A binder for this cold-shock protein from Thermoflexus sp. has to deal with a β-sheet surface where exposed aromatic rings lie among charged side chains. Covering the rings pays off through the hydrophobic effect, but covering a charge without giving it a partner carries a desolvation cost.

Target sequence: MCPRCRAEAAKPKRKLEPGRTYEGRVKWFNPEKGYGFIRCEDGTEIFFHRTAILRPGLALEADQPVTFEVELTPKGPQAVRVTPIPTSTSPVSESERSAG

Starting three-helix minibinder: SEEEIAEAIIEEVEREAIRLVRESGGKISTDELARRIDEIIEEVKRRRKSERERRAIELIWPKLIGAGWNAGIAAIEKLRAQ

The predicted pose of the binder on its target:
Amino acid sequence: MCPRCRAEAAKPKRKLEPGRTYEGRVKWFNPEKGYGFIRCEDGTEIFFHRTAILRPGLALEADQPVTFEVELTPKGPQAVRVTPIPTSTSPVSESERSAG
Amino acid sequence: SEEEIAEAIIEEVEREAIRLVRESGGKISTDELARRIDEIIEEVKRRRKSERERRAIELIWPKLIGAGWNAGIAAIEKLRAQ
Repeated sequence: MCPRCRAEAAKPKRKLEPGRTYEGRVKWFNPEKGYGFIRCEDGTEIFFHRTAILRPGLALEADQPVTFEVELTPKGPQAVRVTPIPTSTSPVSESERSAG
Repeated sequence: SEEEIAEAIIEEVEREAIRLVRESGGKISTDELARRIDEIIEEVKRRRKSERERRAIELIWPKLIGAGWNAGIAAIEKLRAQ
């Protein structure tokens, strides 16, 4: 009758469900290999491939806030539809930059 | 087949990630886990003699990282959940 004595029933913070949108920050992204990891506020971390980035031309930096969805695969969950969240300045500066 | 080779490599990476977590008693940080899985994959690739297998590893590197990561995280959770 001890409801907390069996922590085995308590699920870890990694309770990511498919079809829901989550927020996190890019832990790091390796552009050469095309993959990275996202860390959520609850400490959950999830793998993503660069093709999961909704706009694959964007370079994601460490700590970039993103939204994502989860896809369950036989090898475990991975993030899909990864979208950067603009948290600071406007992204317009790139469009105004003259020839690089 | 290339698919059978890829699965064998994935399983090898998964086993090595689990071993790494178990050696740490489940106390390895997720940052270190990710770095160590990358090193595991490089070692697995270096041990291959076939250019075809080495190229296959390069093409599936993200899958190897994801698989090793998920296996390592599951191992950490299992150790902590008892």

All structures here were predicted, and every verdict on binding comes from scoring their interfaces, not from experiment. Each design was made from, and compared with, the best one up to that point, which I call the parent sequence.

## Design 1: A34R+E77T

The model suggested that A34R+E77T lowered affinity. In the parent, Ala34 on helix 2 sat against the target's Trp28 and Phe37, while Glu77 on helix 3 formed a salt bridge with the target's Arg14. The mutant could not be placed reliably. A long cation may have crowded the rings, or threonine may have cost the ion pair, but the two mutations could not be separated.

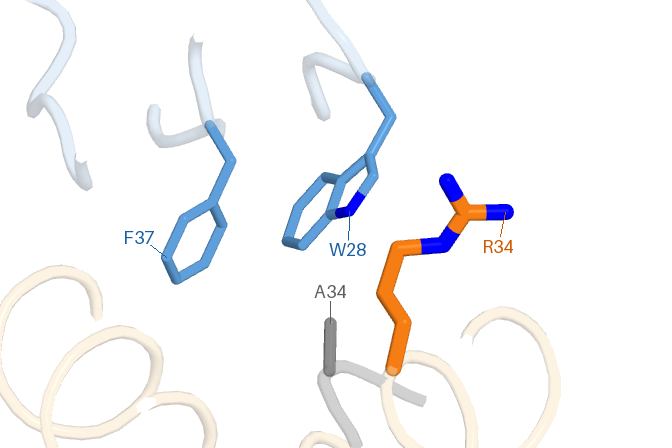
A34R beside the target's Trp28 and Phe37, with the old side chain gray, the new one orange and target residues blue. Only one of the repeated predictions is pictured each time, with dashes for its possible hydrogen bonds; only those that persist from model to model count as bonds in the text.

## Design 2: G66I+I73E

With G66I+I73E, the binder was likely looser than the parent. Both positions are on helix 3, where Gly66 had only grazed the target's Phe47 and Ile73 its Arg14. No dependable binding mode emerged, so either the rigid, β-branched isoleucine or the new charge could have been responsible.

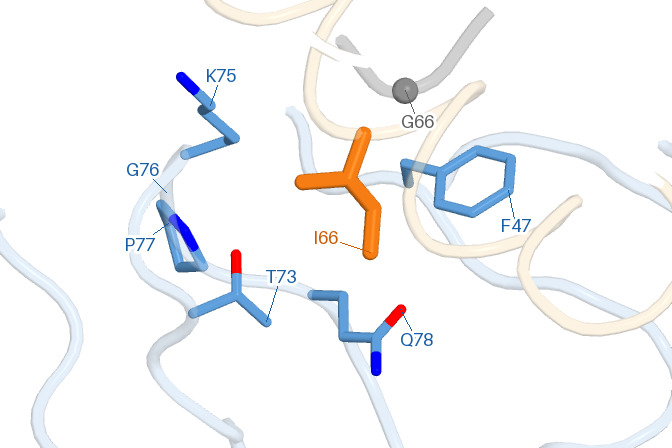
G66I with target residues including Phe47, Thr73, Lys75 and Gln78.

## Design 3: E7H+D31S

On this prediction, E7H+D31S made binding weaker. The binder's Glu7 (helix 1) had paired with the target's Lys75, and its Asp31 (helix 2) with Lys27, although Asp31 also lay near the like-charged Glu45. The new arrangement was uncertain, but removing both carboxylates plausibly cost more than relieving that repulsion returned.

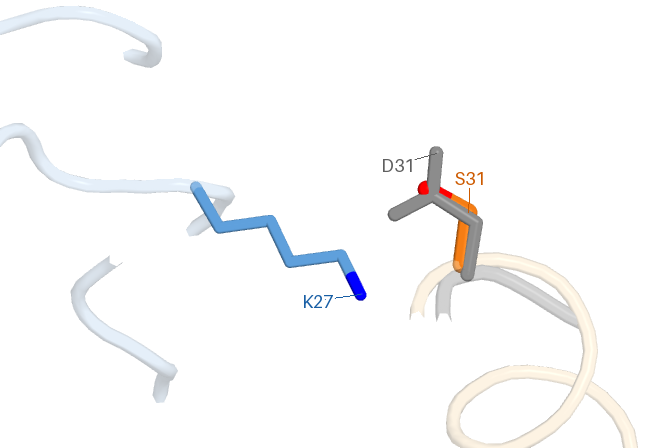
D31S near the target's Lys27, with the variant laid onto the earlier design's pose.

## Design 4: E14R+T30L

Carrying E14R+T30L, the binder was predicted to bind worse. Its Glu14 on helix 1 had been another salt-bridge partner for the target's Lys75, and Thr30 on helix 2 had hydrogen-bonded to the target's Lys27 and Glu45. The model found no convincing complex. Arginine reverses a complementary charge and leucine has no hydroxyl, so both were reasonable suspects.

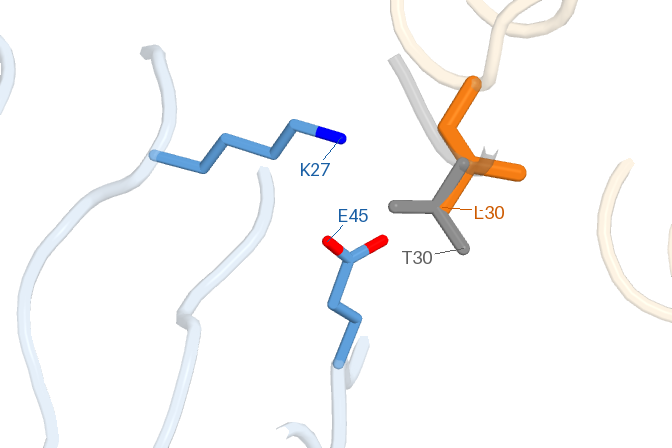
T30L next to the target's Lys27 and Glu45.

## Design 5: P62Q+A67Q

Once P62Q+A67Q was made, recognition of the target was expected to deteriorate. On helix 3, Pro62 had rested against the target's His49 and Ala67 against its Lys75. Polar amides may have been poor replacements for these nonpolar contacts, though the mutant's position was too uncertain to tell.

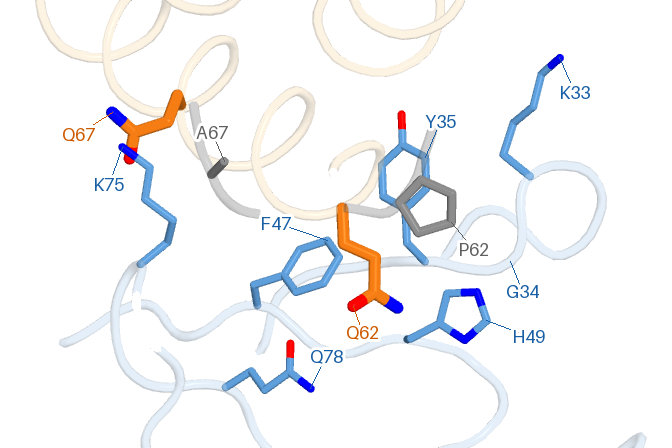
P62Q+A67Q with target residues including Tyr35, Phe47, His49 and Lys75.

## Design 6: D31W

Owing to D31W, the modelled complex weakened, and its geometry became unreliable. This mutation alone removed the carboxylate that paired with the target's Lys27. Together with design 3, it hinted that the salt bridge outweighed the repulsion from the target's Glu45, although the bulk of the indole could also have hurt.

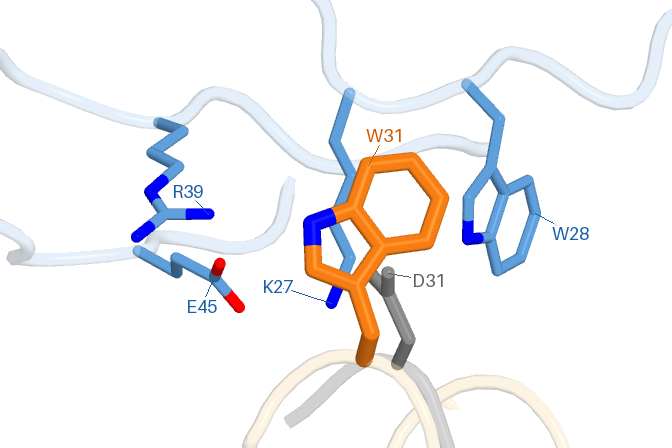
D31W by the target's Lys27, Trp28, Arg39 and Glu45, with the variant laid onto the earlier design's pose.

## Design 7: A67I

The model suggested that A67I left affinity about where it was. Isoleucine leaned on the target's Lys75 just as alanine had. Elsewhere, the binder's Asp38 gained a salt bridge to the target's Lys33, while the binder's Ile10 lost touch with Lys75. Those changes may have cancelled out. The starting sequence remained the parent.

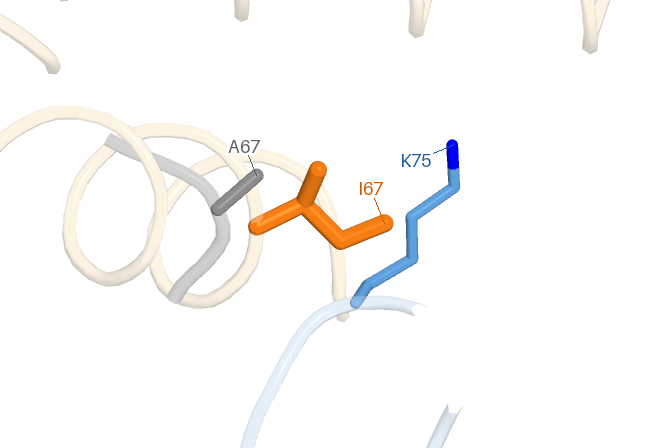
A67I against the target's Lys75.

## Design 8: P62W

P62W likely gave a tighter binder, and it became the parent sequence. Proline had reached only the target's His49, whereas tryptophan lay against Phe47 as well. A broad indole is well suited to covering exposed rings, which probably explained the gain. Replacing proline also restores a backbone NH and may have helped helix 3.

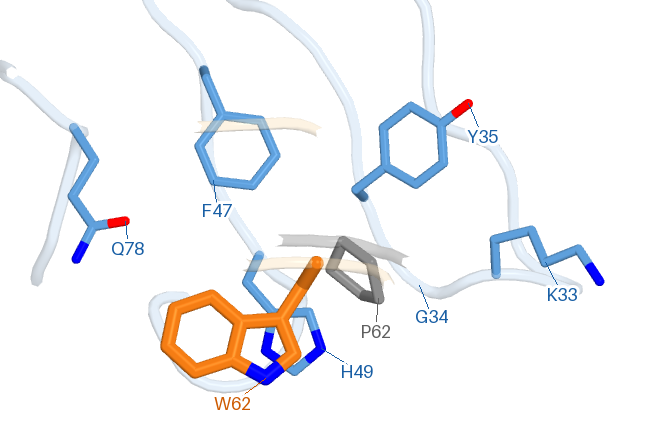
P62W with target residues including Tyr35, Phe47 and His49.

## Design 9: R80A+A81L

On this prediction, R80A+A81L made binding much weaker, and the mutant had no trustworthy placement. Neither Arg80 nor Ala81, at the end of the binder's helix 3, had consistently touched the target, so the contacts did not explain the drop.

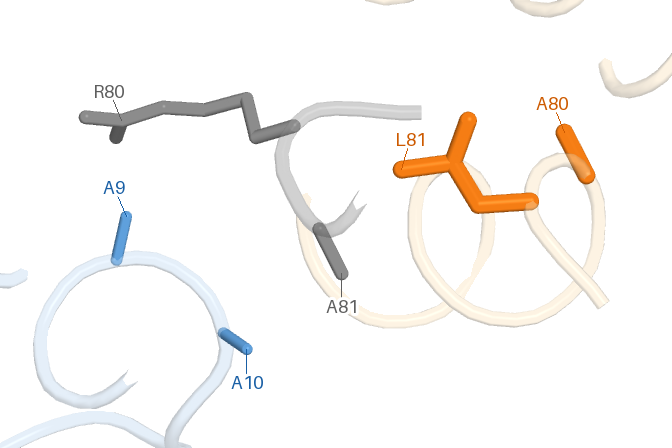
R80A+A81L with the target's Ala9 and Ala10, the variant laid onto the earlier design's pose.

## Design 10: G66M

Carrying G66M, the binder was predicted to bind far better, and the mutation was kept. Glycine had merely brushed the target's Phe47 and Lys75. Methionine settled against Phe47 and Gln78, although the binder's Asn70 stopped leaning on Lys75.

My reading is that glycine had left a gap that a flexible, unbranched side chain could fill, and methionine is also the better helix former. Isoleucine in design 2 may have been the wrong shape, or may have been undone by the accompanying I73E.

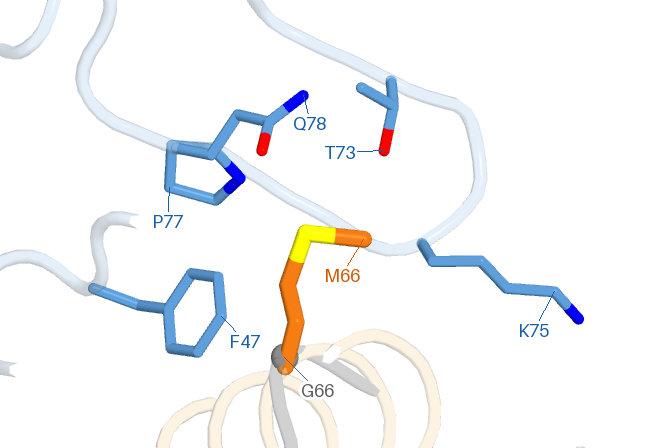
G66M among the target's Phe47, Thr73, Lys75, Pro77 and Gln78.

## Design 11: A34V+I65V

With A34V+I65V made, recognition was expected to improve, and both mutations passed into the parent. In the preceding model, Ala34 had touched only the target's Phe37, while valine also reached Trp28. On helix 3, Val65 kept isoleucine's contacts with the target's Tyr35 and Phe47. The binder's Glu14 lost some packing against the target's Lys75. Fuller coverage of Trp28 was an attractive explanation, but neither mutation was tested alone.

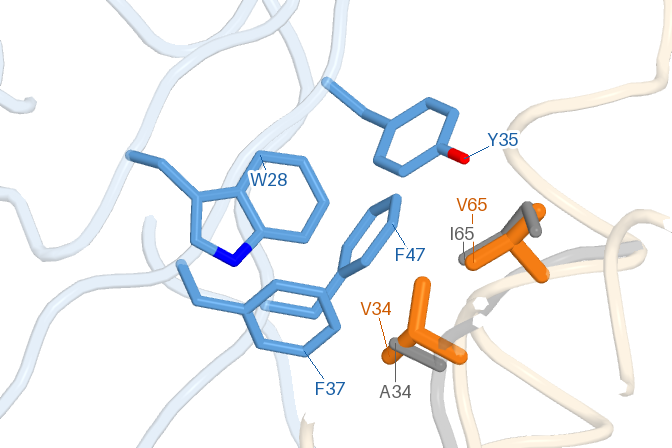
A34V+I65V facing the target's Trp28, Tyr35, Phe37 and Phe47.

## Design 12: V34K+M66G

Owing to V34K+M66G, the predicted complex weakened. The binder's Lys34 still lay across the target's Trp28 and Phe37 and formed a salt bridge with Glu45, but it also approached the positive Lys27. The binder's Asp31 again came close to the like-charged Glu45. Meanwhile, Gly66 gave up methionine's hold on the target's Phe47 and Gln78, leaving only glancing contact with Phe47 and Lys75. Given design 10, that loss could have been enough, so lysine's own effect stayed unclear.

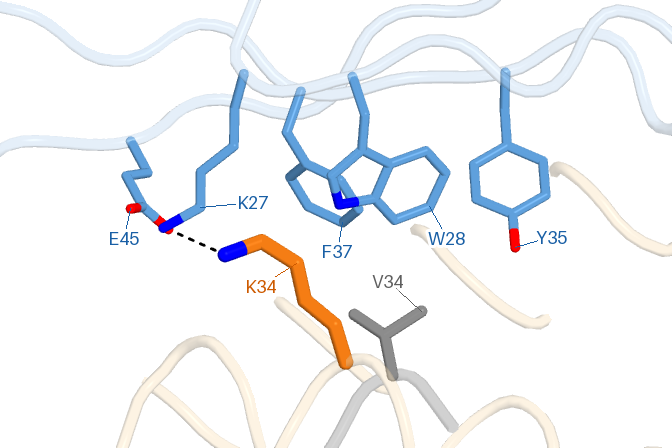
V34K with the target's Lys27, Trp28, Tyr35, Phe37 and Glu45.

## Design 13: V34A+M66G

The model suggested that V34A+M66G left affinity lower than the parent's. Ala34 kept the target's Phe37 but no longer reached Trp28, and Gly66 only skimmed Phe47. Both mutations withdrew nonpolar surface from the rings. The result fitted the value of Met66, but could not show how much Val34 contributed.

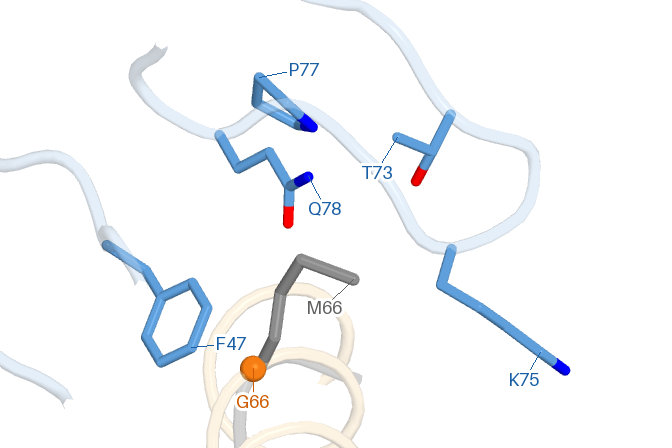
M66G with the target's Phe47, Thr73, Lys75, Pro77 and Gln78.

## Design 14: W62S+N70V

The W62S+N70V binder was likely far looser than the parent. Trp62 had spanned the target's Tyr35, Phe47 and His49, while serine held only His49, to which it hydrogen-bonded. Asn70 on helix 3 had hydrogen-bonded to the backbone of the target's Lys75 and Pro77. Valine touched Lys75 and Gly76 but could not make those bonds.

The binder's Met66 picked up the target's Thr73, while its Ile10 and Ala67 lost Lys75. Uncovered rings and unpartnered backbone groups probably both mattered, in unknown proportions.

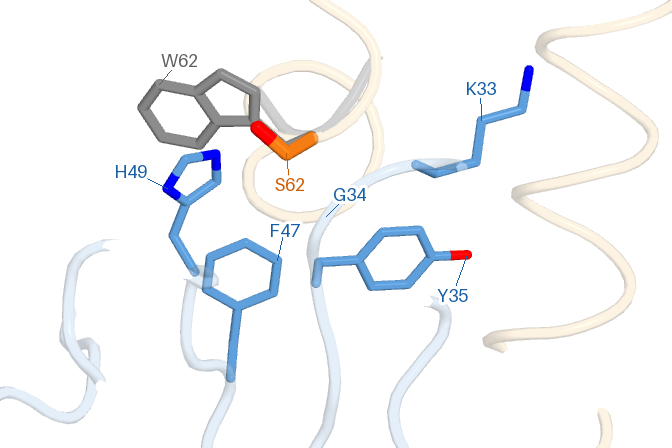
W62S near the target's Tyr35, Phe47 and His49, with the old binder laid onto the new pose.

## Design 15: E2P+K78E

On this prediction, E2P+K78E made binding stronger, and it became the parent. Position 2 starts the binder's helix 1 and position 78 lies late in helix 3. Neither made lasting contact with the target before or after, so the interface offered no explanation. Proline often suits a helix's first turn, but any benefit to the fold was speculation.

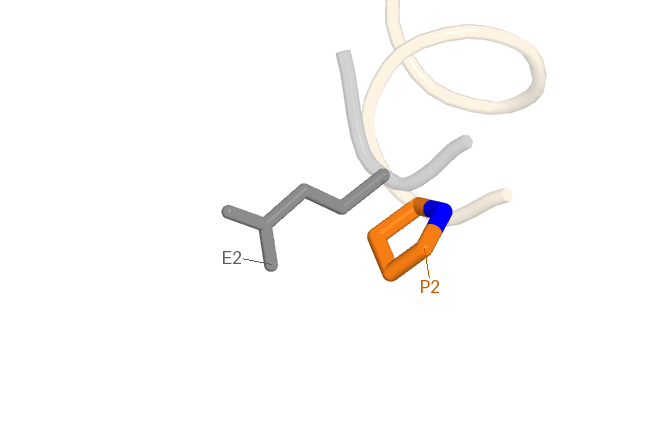
E2P, with no target residue close enough to be drawn.

## Design 16: D38E+I60N

Carrying D38E+I60N, the binder was predicted to bind much like the parent, which was retained. Glu38 on helix 2 kept aspartate's hydrogen bond to the target's Tyr35, suggesting that either carboxylate could serve. Position 60 on helix 3 stayed out of the interface as both isoleucine and asparagine.

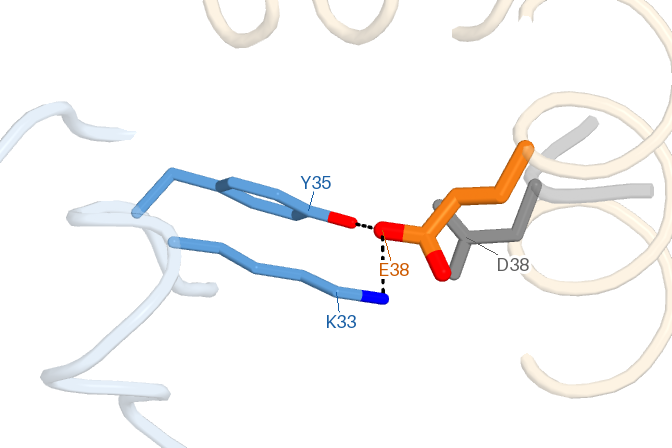
D38E with the target's Lys33 and Tyr35.

## What the predictions favored

The best was design 15, carrying E2P+A34V+P62W+I65V+G66M+K78E relative to the start. It was predicted to bind far better than the starting sequence, with a confidently modelled interface.

Final sequence: SPEEIAEAIIEEVEREAIRLVRESGGKISTDELVRRIDEIIEEVKRRRKSERERRAIELIWWKLVMAGWNAGIAAIEELRAQ

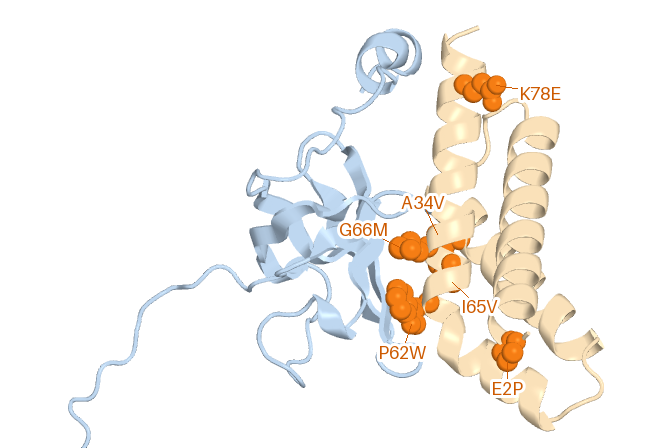
The whole final complex, with the target pale blue, the binder pale orange and side chains that differ from the start as orange spheres.

Above all, the predictions favored nonpolar cover for the target's rings. The clearest evidence came from the binder's Met66, a flexible chain against Phe47 and Gln78, and Trp62, a large aromatic over Tyr35, Phe47 and His49. Compact valines at binder positions 34 and 65 were favored as a pair, the first against Trp28 and Phe37, the second against Tyr35 and Phe47. The binder's Trp61 and Trp69, never varied, lay against the target's Lys33 and Phe37, respectively.

Around that core, the preferred designs kept polar partners. The binder's Glu7 and Glu14 paired with the target's Lys75, and Asp31 with Lys27. Thr30 hydrogen-bonded to the target's Glu45, an acid at position 38 to Tyr35, and Asn70 to the loop backbone around Lys75. Extra nonpolar bulk at binder position 67 brought no predicted gain.

The predictions argued against glycine at binder position 66 and tryptophan at 31. More tentatively, since these mutations came in pairs, they disfavored a polar residue at 62, a long cation at 34, and removal of the acids or hydrogen-bonding groups around the core.